A glutamate on a helix, beside a valine and a loop leucine, marks the binding site on the target, a MarR family winged helix-turn-helix transcriptional regulator from an unclassified Rhizobium. The binder was a nanobody, numbered sequentially along its chain. All structures and binding effects were computed and would need experimental confirmation.

Target sequence: MSQSLYDQMNLLTRKVRKVFDHHARARGITLARGRLLRLLGAASEGLPQNVIAQEIEVEGPTLVRMLDGLEAQGYLFRESDPGDRRVKLVRLTEEGRRQSAEVEALAQAFRARLQEGLAPEDVAAFERVIVMMSKNVEALA

Starting nanobody: QVQLQESGGGLVQPGGSLRLSCAASGSILSNYLVGWYRQPPGKQREWVATIITGGRTFYADSVKGRFAISRDNAKNTVYLQMNDLKPEDTAVYYCNALRSYTESWGQGTQVTVSS

Here is the predicted structure of the unmutated complex.
């Protein structure tokens, strides 16, 4: 009898996360800092601090310490939103964008290694499975 | 790559309501951080509202209590319900979908609040 598909996916995800974290730490990047830089690197208009905390699933005080550290290093800054001065957006500096690009390059290289030896049709089939399972989960909510 | 298409804009009187839609194709929208932004005439684009992957919602103070962002997973669509509209809400409204180092924008929909 084979293990359930869900159990196997969960185990794979945990292994992948552990290995990626190990490689990122060799570059001086924690998983949380990597997630933050990758998210902000994509966010052309910046993001409110409370949105960031919830999206990357860290406690508010932890995020504040991370942002303060990265700001002190010159990688990000906070500024008021043009439409509402009370909204503080977090944005990357030019140096921060370069750091974000380095984290993304690491992530891309890692994904390429994970996909070595996979046939394109198998990847396409797996993508279809993921989409269908995602819809099923949404229907159960 | 997720593709986004906004709809539901138009001309409305002050105090009126509109519901904007952001329909997605090519990917499951609930896997994205989805936001609404707007660009008033002659001004910079500004943040309006966000629904995160976990479903929690966030609003700019200027629209809090009047606007509501929501997600319909069955239709792969995010909405912005806009109530008690004011002339200063006049703008092109854009839908934005964001996930780790990937960002997509819709083409925008015009909202005009005028007597």
């Amino acid at each position: 009898m084979s293990q359930s598909l869900y159990d196997q996916m969960n185990l794979l995800t945990r292994k992948v996360r552990k290995v990626f974290d190990h490689h990122a730490r060799a570059r001086g990047i924690t998983l949380a800092r990597g997630r933050l830089l990758r998210l902000l690197g994509a966010a052309s208009e910046g993001l409110p601090q409370n949105v960031i905390a919830q999206e990357i699933e860290v406690e508010g005080p932890t995020l504040v310490r991370m942002l303060d550290g990265l700001e002190a290093q010159g990688y990000l800054f906070r500024e008021s939103d043009p439409g509402d001065r009370r909204v503080k957006l977090v944005r990357l500096t030019e140096e921060g964008r370069r750091q974000s690009a380095e984290v993304e390059a690491l992530a891309q290289a890692f994904r390429a290694r994970l996909q070595e030896g996979l046939a394109p049709e198998d990847v396409a089939a797996f993508e279809r499975v993921i989409v269908m399972m995602s819809k099923n989960v949404e229907a159960l909510a | 790559q997720v593709q986004l298409q906004e709809s539901g804009g138009g001309l409305v009187q002050p105090g009126g309501s509109l519901r904007l839609s952001c329909a997605a194709s090519g990917s499951i929208l609930s896997n994205y951080l989805v936001g609404w932004y707007r660009q008033p005439p002659g001004k910079q684009r500004e943040w309006v509202a966000t629904i995160i992957t976990g479903g929690r919602t966030f609003y700019a103070d200027s629209v809090k209590g009047r606007f509501a962002i929501s997600r319909d997973n069955a239709k792969n669509t995010v909405y912005l319900q806009m109530n008690d509209l004011k002339p200063e809400d006049t703008a092109v409204y854009y839908c934005n979908a964001l996930r780790s180092y990937t960002e997509s924008w819709g083409q925008g929909t015009q909202v005009t609040v005028s007597s």

Each step changed the parent, the best binder up to that point, and was compared with it.

## Step 1: positions 58 and 98

Changing Phe58 to Asn in CDR2 and Leu98 to Ile in CDR3 gave a higher-ranking design, which became the parent. Phe58 had packed against target Asn50, Val51 and Gln54. Asn58 kept the valine contact and hydrogen-bonded to both amides, plausibly a better match for this polar surface. Ile98 retained only target Ala43 from the leucine's broader hydrophobic patch. Neither change was tested alone.

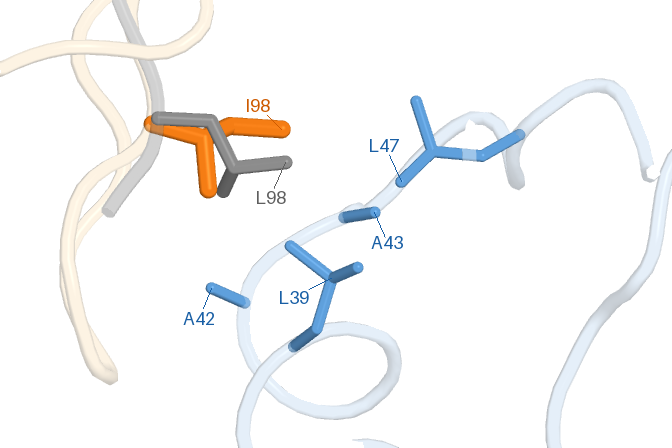
Leu98 to Ile near target Leu39, Ala42, Ala43 and Leu47, with the old side chain gray, the new orange and target residues blue. Throughout, dashed lines are the polar contacts of just the one model drawn; the text follows the consensus of the predictions, so the two can differ.

## Step 2: positions 56 and 102

Arg56 to Ser in CDR2, with Thr102 to Ser in CDR3, left the ranking essentially level, and the parent stayed. The arginine had rested on target Gln54, which the serine only grazed. Position 102 remained marginal to target Ala42, so both side chains seemed peripheral.

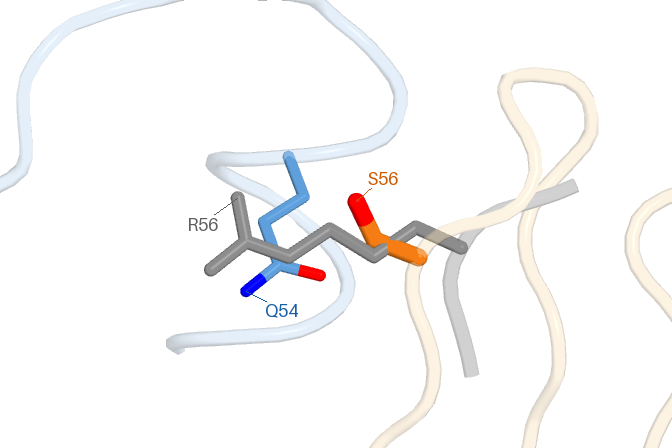
Arg56 to Ser beside target Gln54.

## Step 3: positions 28, 29 and 52

Ile28 to Leu and Leu29 to Val in CDR1, with Ile52 to Thr in CDR2, were expected to enhance affinity and were carried forward. Leu28 kept target Lys135 but lost Val131, position 29 had no stable contact either way, and Thr52 gave up packing on target Gln54. These thinner contacts did not explain the gain.

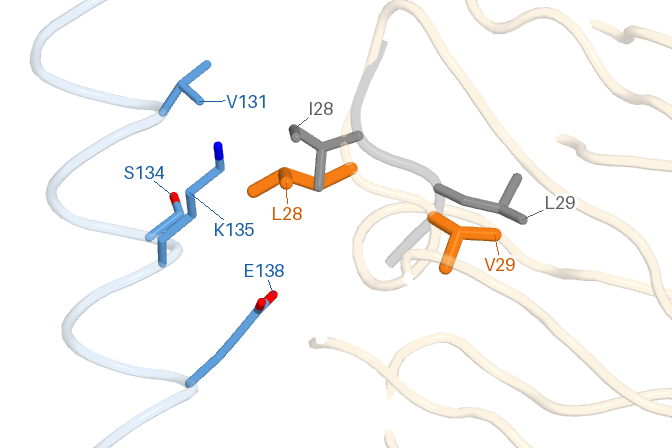
Ile28 to Leu and Leu29 to Val near target Val131, Ser134, Lys135 and Glu138.

## Step 4: positions 28, 30 and 103

Leu28 to Met, Ser30 to Thr and Glu103 to Val ranked lower and were discarded. Met28 still lay against target Lys135, while Thr30 replaced a hydrogen bond to target Glu138 with packing. In CDR3, Val103 could not reproduce the glutamate's hydrogen bonds to the side chain and backbone of target Ser44. These polar losses may have been the cost.

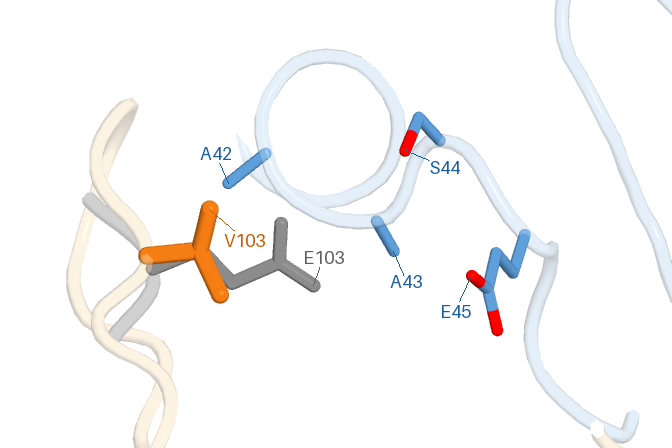
Glu103 to Val near target Ala42, Ala43, Ser44 and Glu45.

## Step 5: positions 98 and 100

Ile98 to Phe and Ser100 to Tyr, both in CDR3, produced a far inferior score and were dropped. Phe98 spread from target Ala43 onto Leu39, Ala42 and Leu47, and Tyr100 packed on target Arg38, which the serine had only brushed. However, binder Leu33 lost target Leu47, and binder Arg45 lost its salt bridge to target Glu45. The added bulk may have disturbed the surrounding fit.

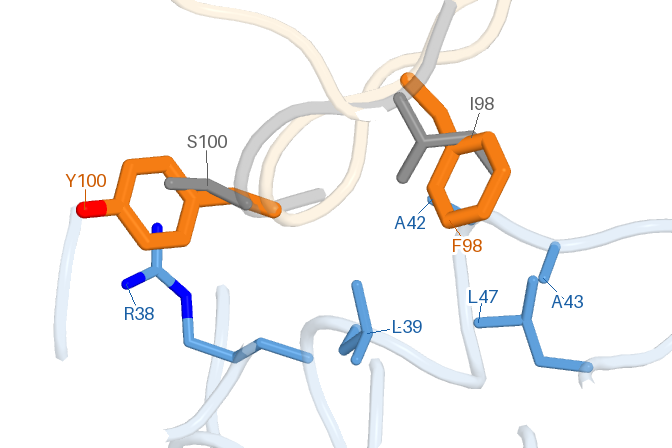
Ile98 to Phe and Ser100 to Tyr near target Arg38, Leu39, Ala42, Ala43 and Leu47.

## Step 6: positions 30 and 53

With Ser30 to Tyr and Thr53 to Asp, predicted affinity fell, and the parent was retained. Tyr30 preserved the hydrogen bond to target Glu138 and added packing along that helix. In CDR2, Thr53 had hydrogen-bonded to and packed on target Glu55, whereas Asp53 merely brought a negative charge close to it, a likely source of repulsion.

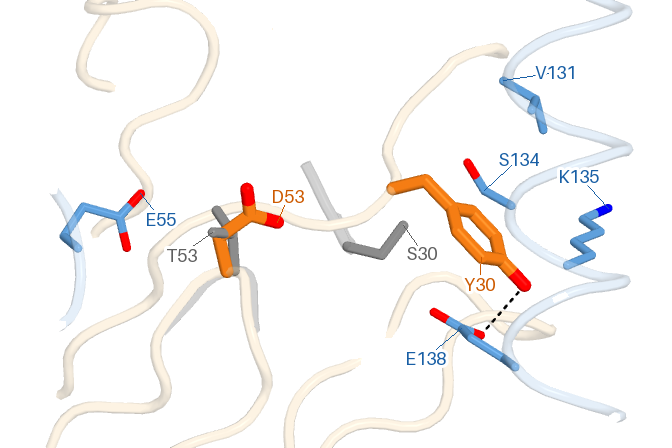
Ser30 to Tyr and Thr53 to Asp near target Glu55, Val131, Ser134, Lys135 and Glu138, with the old binder laid onto the new pose.

## Step 7: positions 28, 56 and 100

Leu28 to Val, Arg56 to Ser and Ser100 to Asn ranked below the parent and were not kept. Val28 packed on target Val131 instead of Lys135, Ser56 still met target Gln54, and Asn100 remained at the margin. Binder Tyr101 lost target Arg38, but no clear cause emerged.

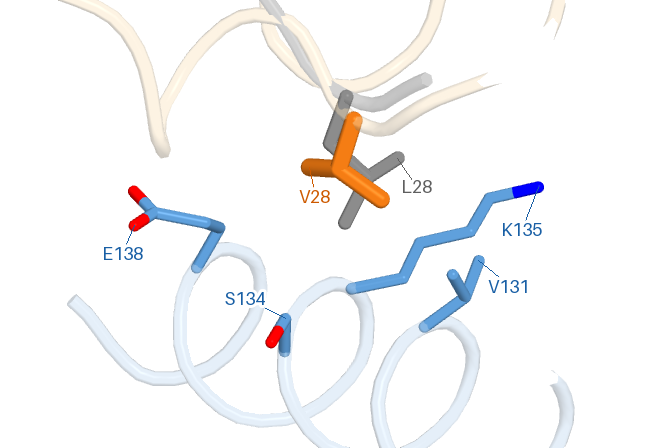
Leu28 to Val near target Val131, Ser134, Lys135 and Glu138.

## Step 8: positions 30 and 58

Ser30 to His with Asn58 to Gln was inferior by the score and was set aside. The longer amide of Gln58 kept the hydrogen bonds to target Asn50 and Gln54. His30 lay against target Ser134 and gave up the bond to Glu138, perhaps the more costly change, although binder Asn73 gained a bond to that glutamate.

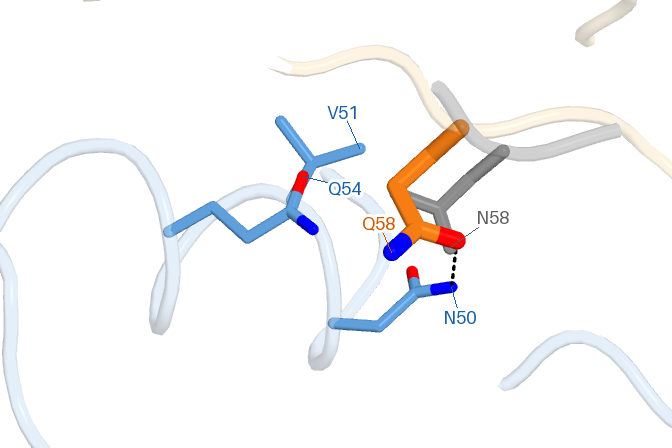
Asn58 to Gln near target Asn50, Val51 and Gln54.

## Step 9: positions 28 and 58

Leu28 to Phe and Asn58 to Arg were together expected to reduce affinity, so the parent stood. Phe28 maintained the contact with target Lys135. Arg58 covered target Asn50, Val51 and Gln54 without the asparagine's hydrogen bonds, suggesting that packing alone served these amides less well.

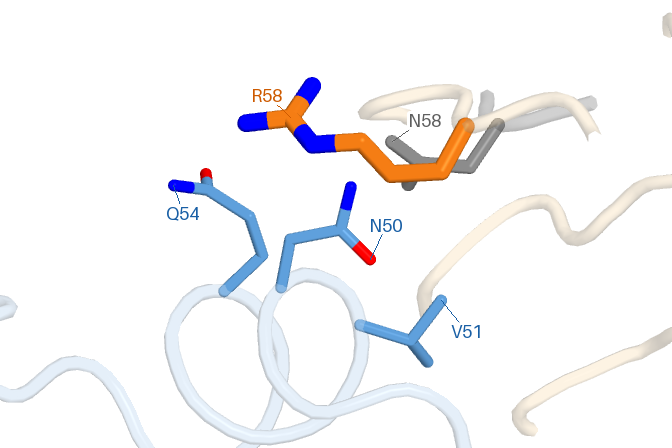
Asn58 to Arg near target Asn50, Val51 and Gln54.

## Step 10: positions 33 and 56

Leu33 to Arg in CDR1, with Arg56 to Met, ranked far lower and was rejected. Met56 packed on target Gln54 as the arginine had. Arg33 formed a salt bridge with target Glu55 but abandoned the leucine's contacts with target Leu47 and Val51, while binder Thr53 lost its hold on Glu55. The new charge pair apparently could not repay those losses.

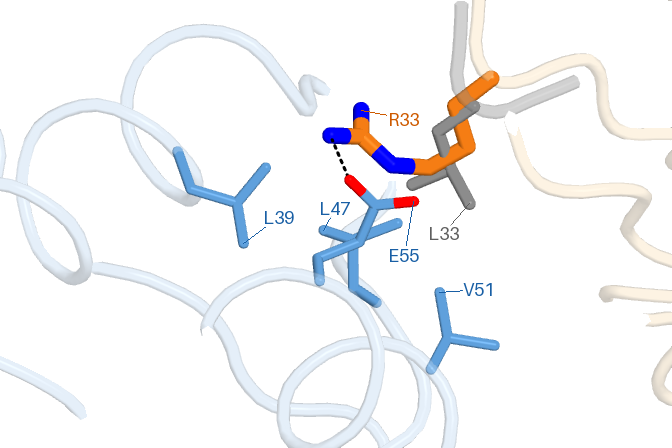
Leu33 to Arg near target Leu39, Leu47, Val51 and Glu55.

## Step 11: positions 50 and 103

The design carrying Thr50 to Ile in CDR2 and Glu103 to Met scored below the parent and went no further. Ile50 added target Pro48 to the existing Val51 contact. Met103 still packed on target Ala42 and Ser44 but, like valine earlier, lacked the hydrogen bonds to Ser44, a plausible reason for the decline.

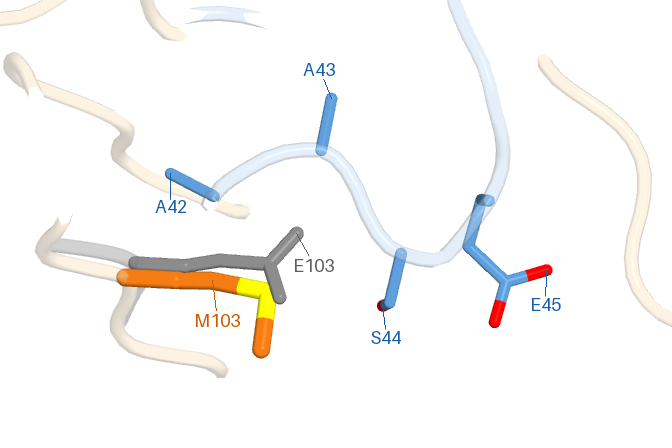
Glu103 to Met near target Ala42, Ala43, Ser44 and Glu45.

## Step 12: positions 28, 33 and 101

Leu28 to Val, Leu33 to His and Tyr101 to Lys were expected to reduce affinity sharply and were abandoned. No reliable binding arrangement was predicted, so the new contacts were unknown. The changes removed the leucine against target Leu47 and Val51 and the CDR3 ring against target Arg38, Gly41, Ser100 and Glu104; either loss could have mattered.

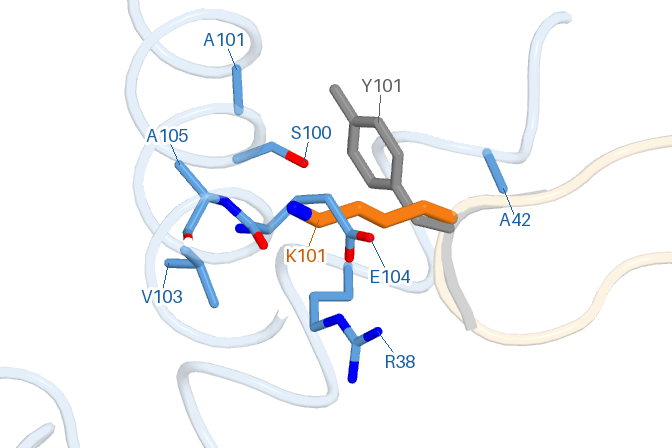
Tyr101 to Lys near target Arg38, Ala42, Ser100, Ala101, Val103, Glu104 and Ala105, with the variant laid onto the earlier design's pose.

## Step 13: positions 56 and 99

Arg56 to Ser with Arg99 to Gly was superior by the score and became the parent. Ser56 kept the contact with target Gln54, and neither residue at CDR3 position 99 held a lasting contact. Binder Tyr101 gained hydrogen bonds to target Ser100 and the backbone of Ala101. Glycine may have let the loop settle differently, although its effect was not isolated.

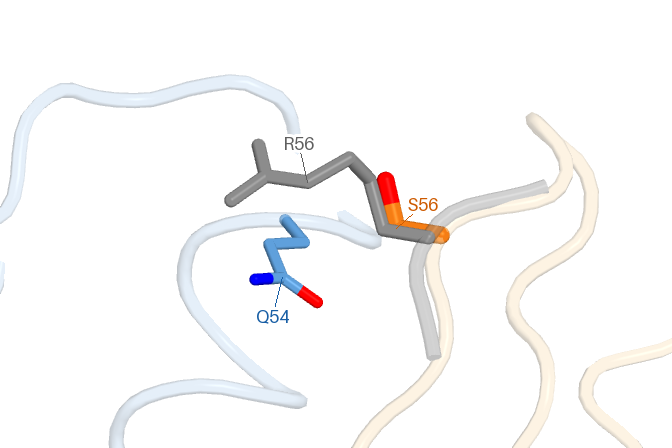
Arg56 to Ser beside target Gln54.

## Step 14: positions 28, 33 and 98

Leu28 to Phe, Leu33 to Arg and Ile98 to Arg ranked far below the parent, which remained in place. The complex could not be modelled with confidence. Leu33 had contacted target Leu47, Val51 and Glu55, and Ile98 target Ala43, so charges on this largely nonpolar surface were probably poorly accommodated.

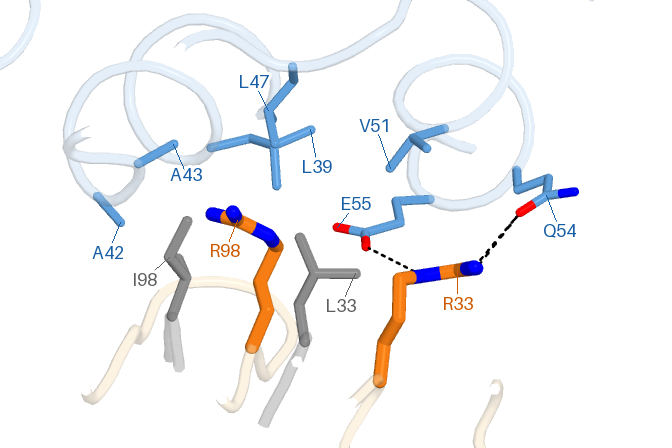
Leu33 to Arg and Ile98 to Arg near target Leu39, Ala42, Ala43, Leu47, Val51, Gln54 and Glu55.

## Step 15: positions 53 and 103

Thr53 to Phe and Glu103 to Asp greatly reduced predicted affinity and were not adopted. Phe53 retained only the backbone hydrogen bond to target Glu55. The shorter Asp103 still bonded to target Ser44, but traded packing on Ala42 and Ala43 for a backbone bond to Ala42. Loss of the threonine hydroxyl, or of the salt bridge between binder Arg45 and target Glu45, may have contributed.

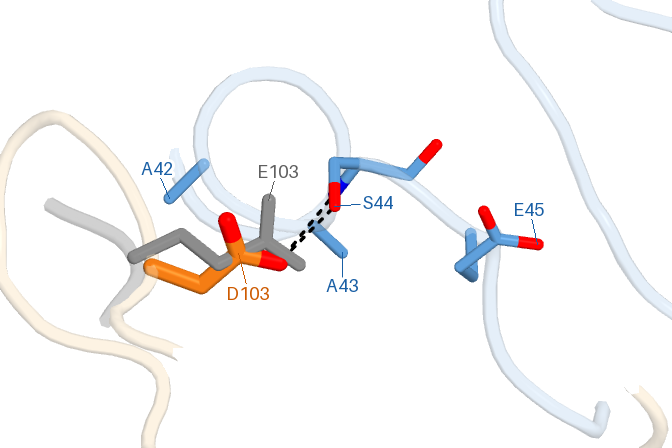
Glu103 to Asp near target Ala42, Ala43, Ser44 and Glu45.

## The resulting design

The best design came from step 13 and ranked far above the start, with a confidently predicted interface. It carried Leu28, Val29, Thr52, Ser56, Asn58, Ile98 and Gly99.

Final nanobody: QVQLQESGGGLVQPGGSLRLSCAASGSLVSNYLVGWYRQPPGKQREWVATITTGGSTNYADSVKGRFAISRDNAKNTVYLQMNDLKPEDTAVYYCNAIGSYTESWGQGTQVTVSS

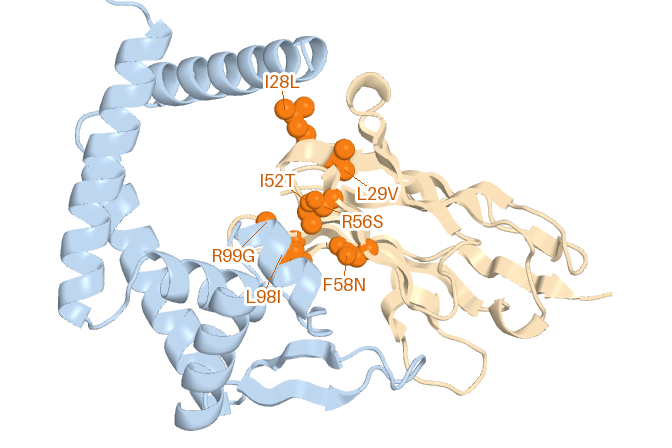
The whole final complex, with the target pale blue, the binder pale orange and side chains differing from the start as orange spheres.

Although changes were only tested in groups, the predictions favored aliphatic binder residues on the target's nonpolar patch: Leu33 against Leu47 and Val51, and Ile98 against Ala43. Around it they favored hydrogen-bonding side chains: binder Thr53 for Glu55, Asn58 for Asn50 and Gln54, Ser30 for Glu138, and Glu103 for Ser44. Binder Tyr101 supplied a ring against target Arg38 and Glu104, and Leu28 covered target Val131 and Lys135. The unchanged framework added Trp47 against target Pro48 and Val87, and salt bridges from Arg45 and Asp61 to target Glu45 and Arg86.

The predictions disfavored designs with charge at binder positions 33 or 98, aromatic bulk at 98 and 100 together, an acid or ring at 53, or a nonpolar side chain at 103. Extra packing did not rescue designs that lost these hydrogen bonds.